Engineer: The target is a TPR repeat-containing protein from Alphaproteobacteria.

Target sequence: MRALAFGIALFWATVAGAVDTPPSTKLPDLSQIRAQIYSGDYETALTGLAELSQTVKHADLYNLLGYTTRKLDRLEDSARWYREALYYDPSHRGALEYQGELFLQTGDLAGAKANLGMLDLFCPTGCPERDTLAKAIAASEKPKG

Starting binder: MNLTKEELQEYFKEAFVKKLIKRRKAKGEGPDVNKIIRENAEYIAKNYPPPVLERFLLMLLSM

Co-folded model of the target and the binder:
Amino acid sequence: MRALAFGIALFWATVAGAVDTPPSTKLPDLSQIRAQIYSGDYETALTGLAELSQTVKHADLYNLLGYTTRKLDRLEDSARWYREALYYDPSHRGALEYQGELFLQTGDLAGAKANLGMLDLFCPTGCPERDTLAKAIAASEKPKG
Amino acid sequence: MNLTKEELQEYFKEAFVKKLIKRRKAKGEGPDVNKIIRENAEYIAKNYPPPVLERFLLMLLSM
Repeated sequence: MRALAFGIALFWATVAGAVDTPPSTKLPDLSQIRAQIYSGDYETALTGLAELSQTVKHADLYNLLGYTTRKLDRLEDSARWYREALYYDPSHRGALEYQGELFLQTGDLAGAKANLGMLDLFCPTGCPERDTLAKAIAASEKPKG
Repeated sequence: MNLTKEELQEYFKEAFVKKLIKRRKAKGEGPDVNKIIRENAEYIAKNYPPPVLERFLLMLLSM
């Protein structure tokens, strides 16, 4: 099985201390793209997001790509963008919530529940993202009462 | 890293379960939730690509 629990823990602690997180670039001002998303102009927003993604590496950008492609019913693209967001920021609460909602949309209740479990780690005192996903899961399991 | 996919999955599940069970005991929640936590760990380990799973593991170990 495993050689030594102490040796394994020391190895990971050393690697964690030496491992660079993926380098994020600076996030440019996204106010125009966010306004396009808010007004429902998802095609224009996606065009801008896709161009930025050629040079910008940032979980917030990938989260918007995931959201926008989901709204355009490009669900496989959306899944890939949320995974990219979580690669750059594993604790990204918005990406965990929205990916969880995508899981529900595609019939993967187990995936949504797993994301709620991740949000429990990152929201020990609660947060809107956790609460929103929990409500969506409960609605999908209806009715309990 | 130098881990096989299976080793990465097992280490992630161990870390995830440990953190959440500790969190639940601090909240006073009962043992029935332990099964849900283990099921969530299994799902994440199985369904995330190894690069993302490694990021999750490293984060859990740093917490």

Analyst: All structures and effects here are computed, not measured, with each predicted complex judged at its binding interface.

Engineer: What does Y43W do in the binder's second helix?

Analyst: Y43 hydrogen-bonds to target D108 and lies against A110, G111 and A114. The mutant ranks far worse than the start and has no reliable pose. Losing the hydroxyl or fitting a larger ring may be costly in this setting.

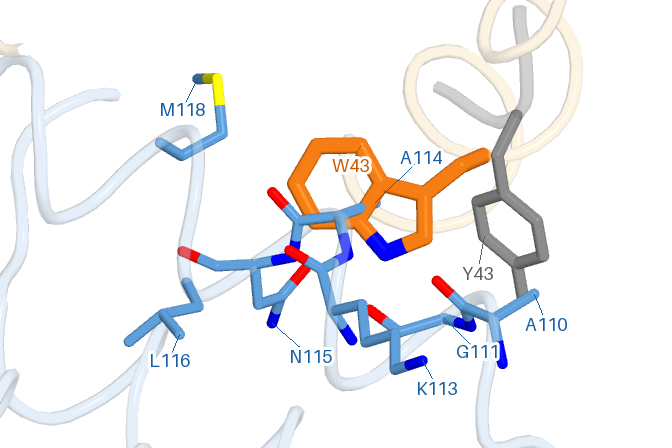
Y43W overlaid on the earlier pose near target A110, G111 and A114, with the old side chain gray, the new one orange and target residues blue. These views use one predicted model apiece and draw its polar contacts as dashes; some don't hold up in repeat predictions, and the text doesn't count them.

Engineer: And N40E/P51V/E54P, across helices 2 and 3?

Analyst: N40 hydrogen-bonds to the target's K113 backbone and touches A114, P51 meets target Y87, and E54 grazes target W12. Predicted affinity decreases sharply, and the binder's placement is uncertain. The new proline could disrupt helix 3, but its effect isn't isolated.

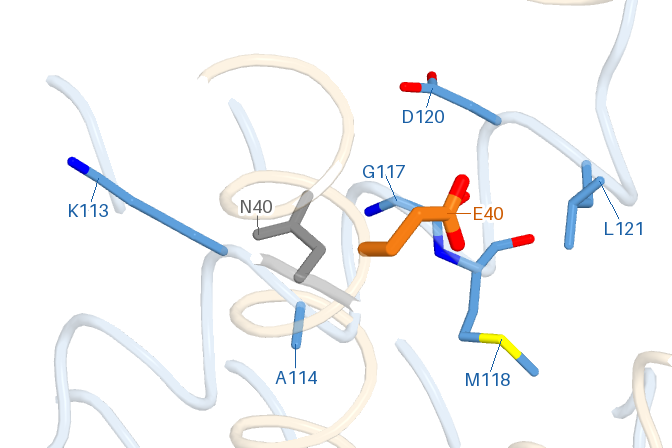
N40E overlaid on the earlier pose, beside target K113 and A114.

Engineer: How about K27Q/I44F/L61M, one edit per helix?

Analyst: K27 skims target P124, I44 rests on target A114 and M118, and L61 contacts target W12. Computed binding goes down steeply, with no dependable pose. Phenylalanine may crowd position 44, though any of the edits could contribute.

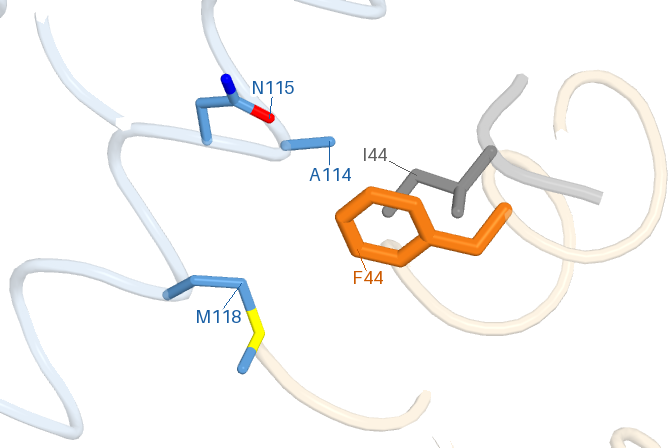
I44F with target A114, N115 and M118.

Engineer: What about Y48F, in the loop after helix 2?

Analyst: Y48 hydrogen-bonds to target Q99 and N115. The predicted effect is strongly negative, and no convincing pose emerges. Only the hydroxyl is removed, suggesting those bonds help position the starting design, which remains the incumbent.

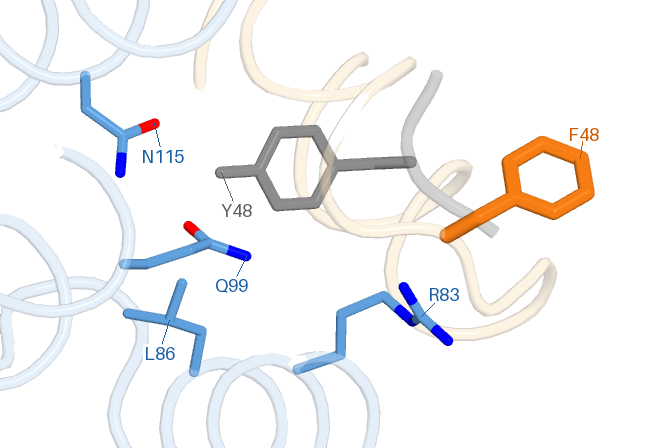
Y48F overlaid on the earlier pose, near target Q99 and N115.

Engineer: What happens with R23I in helix 1?

Analyst: R23 hydrogen-bonds to the backbone of target D120 and L121, and touches L121 and P124. Predicted affinity increases, making this mutant the incumbent. Isoleucine keeps only the L121 contact, and binder N40 loses its bond to target K113. A nonpolar group may suit L121 while avoiding the cost of drawing a charge out of water.

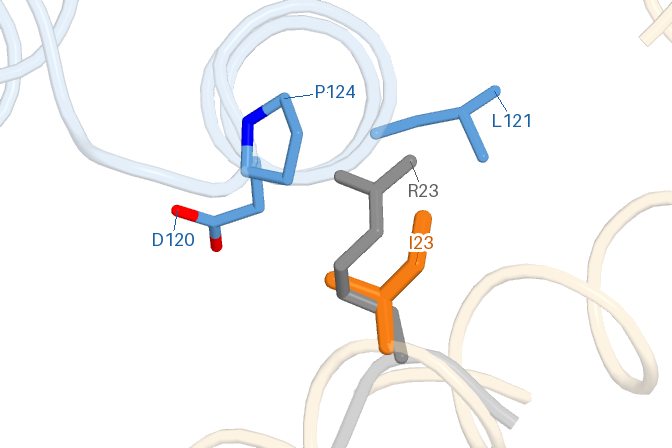
R23I with target D120, L121 and P124.

Engineer: With R23I in place, how does Y43W fare?

Analyst: Y43 still bonds to target D108 and covers A110, G111 and A114. This mutant ranks far worse. Tryptophan retains only A114, and the pose shifts, separating binder L3 from target W12 and binder L20 from target G117 and D120. The larger ring apparently seats poorly in this background.

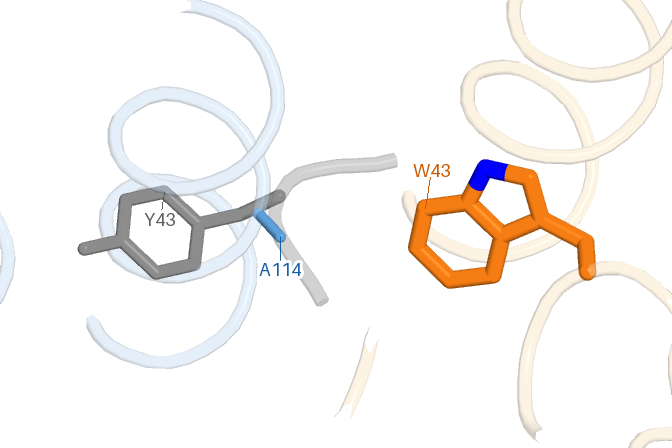
Y43W beside target A114, with the old binder overlaid on the new pose.

Engineer: And F56Y in helix 3?

Analyst: F56 sits against target L86, P90 and M118. The edit is predicted to weaken binding greatly. Tyrosine keeps P90 and M118 and bonds to the P90 backbone, but loses L86, while binder L58 leaves target W12. That hydrogen bond probably cannot repay placing a hydroxyl in nonpolar surroundings.

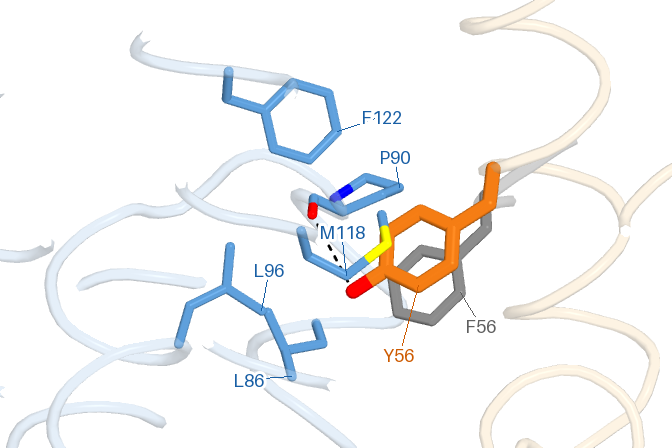
F56Y with target L86, P90 and M118.

Engineer: What does F56I do there?

Analyst: It replaces the same ring on target L86, P90 and M118. Computed binding goes up, so the incumbent now carries R23I/F56I. Isoleucine holds P90 and M118 in a shifted pose. Binder L3 loses target W12, binder F16 loses M118, and binder Y48 loses its bond to target Q99. A compact hydrophobic residue may fit better, although the contacts alone don't explain the gain.

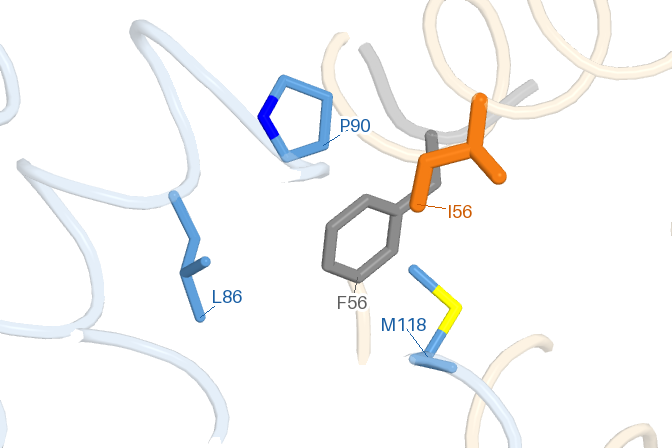
F56I with target L86, P90 and M118.

Engineer: What about E14F/K27V/Y43L, in helices 1 and 2?

Analyst: In the incumbent, E14 grazes target L4, and K27 forms a salt bridge with target D120 and bonds to the P124 backbone. Y43 retains its site by target D108. The predicted effect is strongly negative. F14 has no stable partner, V27 only brushes P124, and L43 touches target A110 and A114. Binder L61 gains target W12, but the lost polar interactions plausibly outweigh that.

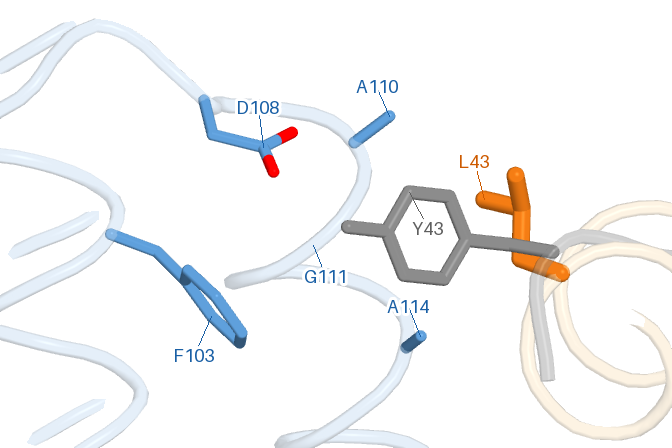
Y43L from the combined mutant, with target D108, A110 and A114.

Engineer: And Y43L alone?

Analyst: Y43 bonds to target D108 and spans A110, G111 and A114. Predicted affinity decreases, though less than with the combined edits. Leucine reaches only the alanines, and binder I23 loses target L121. This surface seems to prefer a broader side chain.

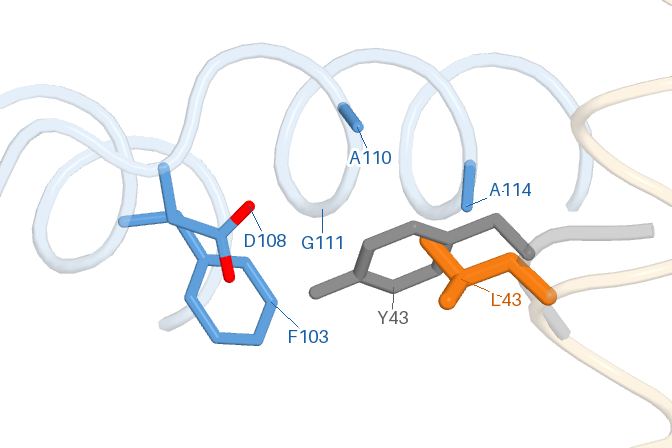
Y43L alone, with target D108, A110, G111 and A114.

Engineer: How does the loop edit Y48L compare?

Analyst: Y48 now makes only glancing contact with target L86, L96 and N115. The mutant ranks worse. Leucine finds no lasting contact, so even the tyrosine's light touch may help, or its ring may support the loop.

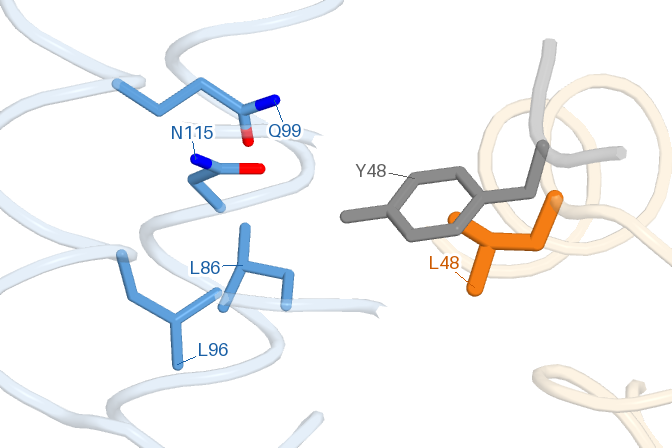
Y48L with target L86, L96 and N115.

Engineer: What about F16I in helix 1?

Analyst: F16 lies over target G117 and L121. Computed binding goes down sharply. Isoleucine keeps only L121, and binder M63 trades L121 for target P124. Glycine has no side chain, so it probably leaves a shallow hollow that a ring covers and isoleucine cannot reach.

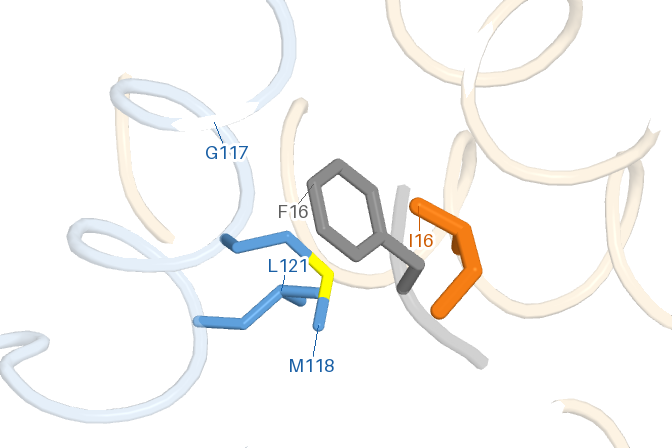
F16I with target G117, M118 and L121.

Engineer: And R55N in helix 3?

Analyst: R55 hydrogen-bonds to target T21 and leans on P90. The edit is predicted to weaken binding. Asparagine touches T21 without the bond and loses P90, probably because it is too short to serve both.

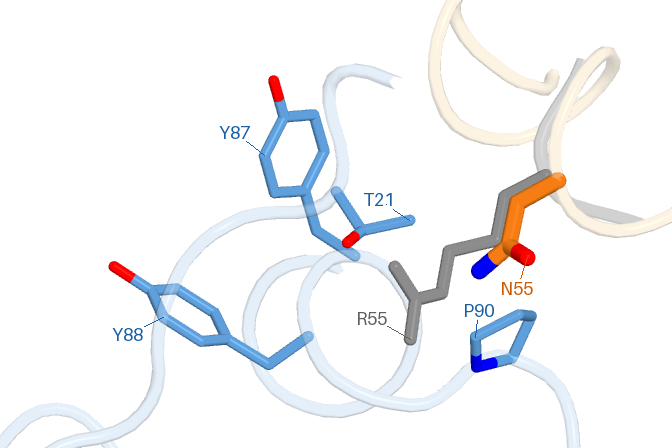
R55N with target T21 and P90.

Engineer: What does Y11K/Y43W/L60I do, with an edit in each helix?

Analyst: Y11 touches target L4, Y43 bonds to target D108 and covers A110, G111 and A114, and L60 meets target L121. The predicted effect is positive, and all three edits join the incumbent. K11 has no consistent contact, and I60 keeps L121 while binder I23 loses it. W43 gives up D108 but covers target F103, A110, G111 and A114. Tryptophan ranks far worse in the earlier backgrounds, so F56I or the accompanying edits may let it settle here. No single edit can take the credit.

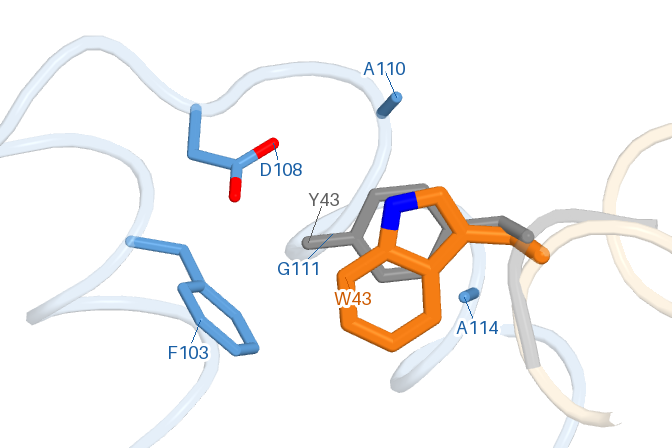
Y43W with target F103, A110, G111 and A114.

Engineer: From that incumbent, what about I56N in helix 3?

Analyst: I56 rests on target P90 and M118. Predicted affinity decreases greatly. Asparagine loses M118, and binder V52 loses P90, although binder F16, I23 and R55 gain target M118, L121 and Y87, respectively. As with tyrosine, a polar group seems ill suited to this nonpolar patch.

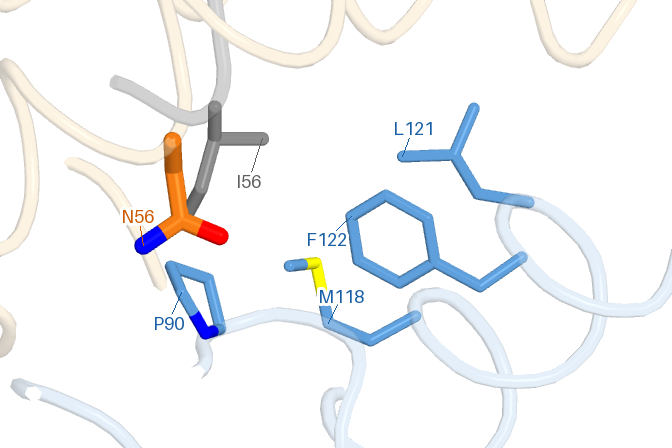
I56N with target P90 and M118.

Engineer: And I23M in helix 1?

Analyst: I23 now touches target P124. Computed binding is about the same, so isoleucine stays. Methionine reaches both target L121 and P124, but restraining its flexible side chain may offset the added contact.

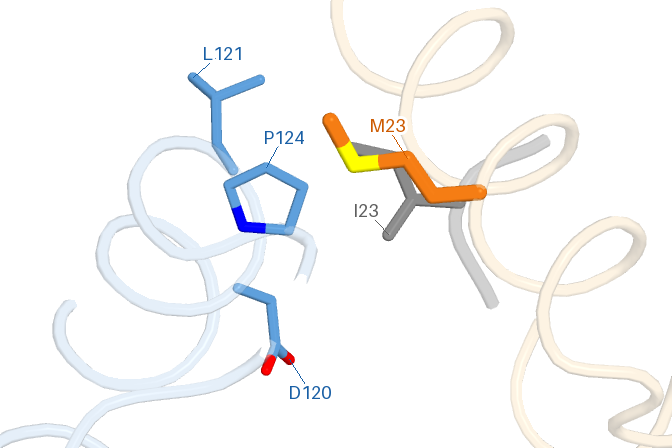
I23M with target L121 and P124.

Engineer: How does R55F fare in helix 3?

Analyst: R55 now lies along target T21 and P90 and bonds to the Y88 backbone. The mutant ranks worse. Phenylalanine keeps only P90. Together with R55N, this suggests the position needs both reach and a hydrogen-bond donor.

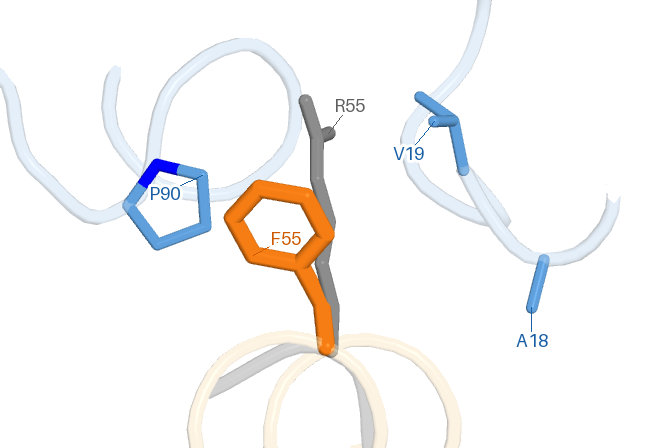
R55F near target A18, V19 and P90, with the old binder overlaid on the new pose.

Engineer: What about N40D in helix 2?

Analyst: N40 bonds to the target's K113 backbone and touches A114. The predicted effect is roughly neutral, and the incumbent stands. Aspartate keeps A114 without the hydrogen bond, which suggests that bond contributes little.

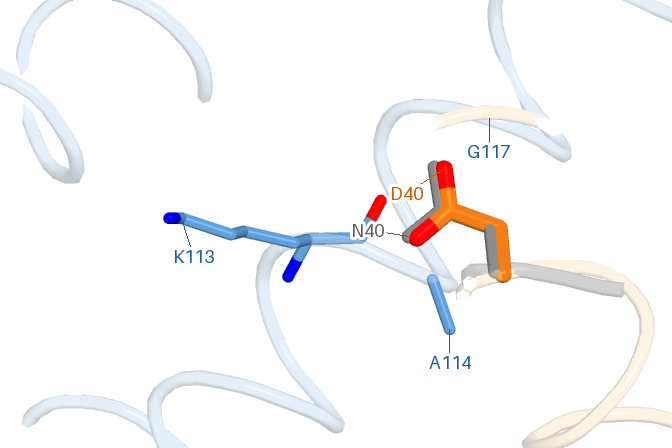
N40D with target K113 and A114.

Engineer: And L20N/N40Q/V52M, across the three helices?

Analyst: L20 contacts target D120 and L121, N40 meets target K113 and A114, and V52 touches target Y87 and P90. Predicted affinity is essentially unchanged, so these edits are not kept. N20 trades its packing for a bond to the target's G117 backbone. Q40 keeps the old interactions and also rests against K113, M52 adds target L86, and binder I23 regains L121. Gains and losses may cancel, or each may be small.

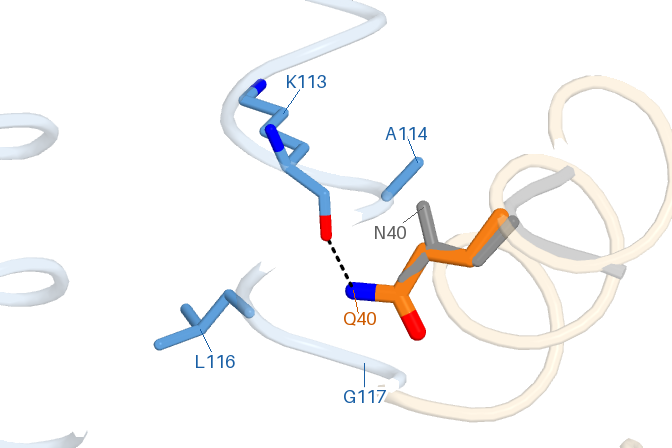
N40Q with target K113, A114 and G117.

Engineer: Which design ranks best overall?

Analyst: The incumbent carrying Y11K/R23I/Y43W/F56I/L60I. It ranks far better than the start, and its interface is predicted with confidence.

Its sequence: MNLTKEELQEKFKEAFVKKLIKIRKAKGEGPDVNKIIRENAEWIAKNYPPPVLERILLMILSM

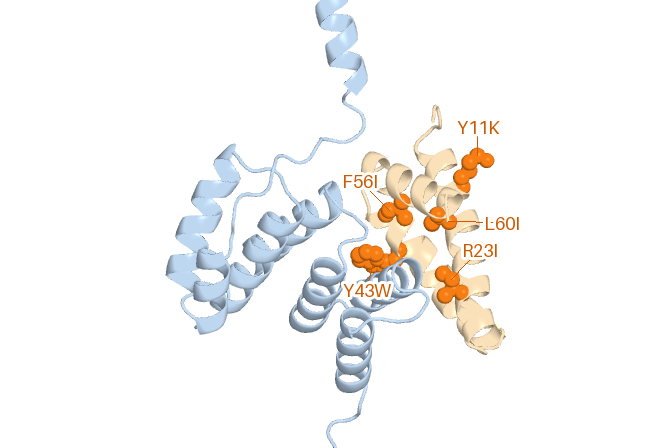
The whole final complex, with the target pale blue, the binder pale orange and side chains that differ from the start as orange spheres.

Engineer: What does this target want from a binder?

Analyst: The predictions favor mostly nonpolar coverage of the target's helical surface from A110 to F122, along with P90 in a nearby loop. That means an aromatic ring at binder position 16 over target G117 and L121, and a compact hydrophobic residue at 56 against target P90 and M118. Position 43 prefers a broad ring over target A110, G111 and A114: tyrosine in the earlier backgrounds, with tryptophan favored only in the final combination. Binder L20, I44, M59, I60 and M63 extend the modelled packing, though their individual contributions aren't isolated.

At the edges, the predictions favor isoleucine or methionine at binder position 23 near target L121 and P124, tyrosine at 48, and arginine at 55 reaching target T21, Y88 and P90. Position 40 tolerates some polar alternatives. They disfavor polar groups at 56, smaller aliphatic replacements for the rings at 16, 43 and 48, and giving up reach or hydrogen bonding at 55.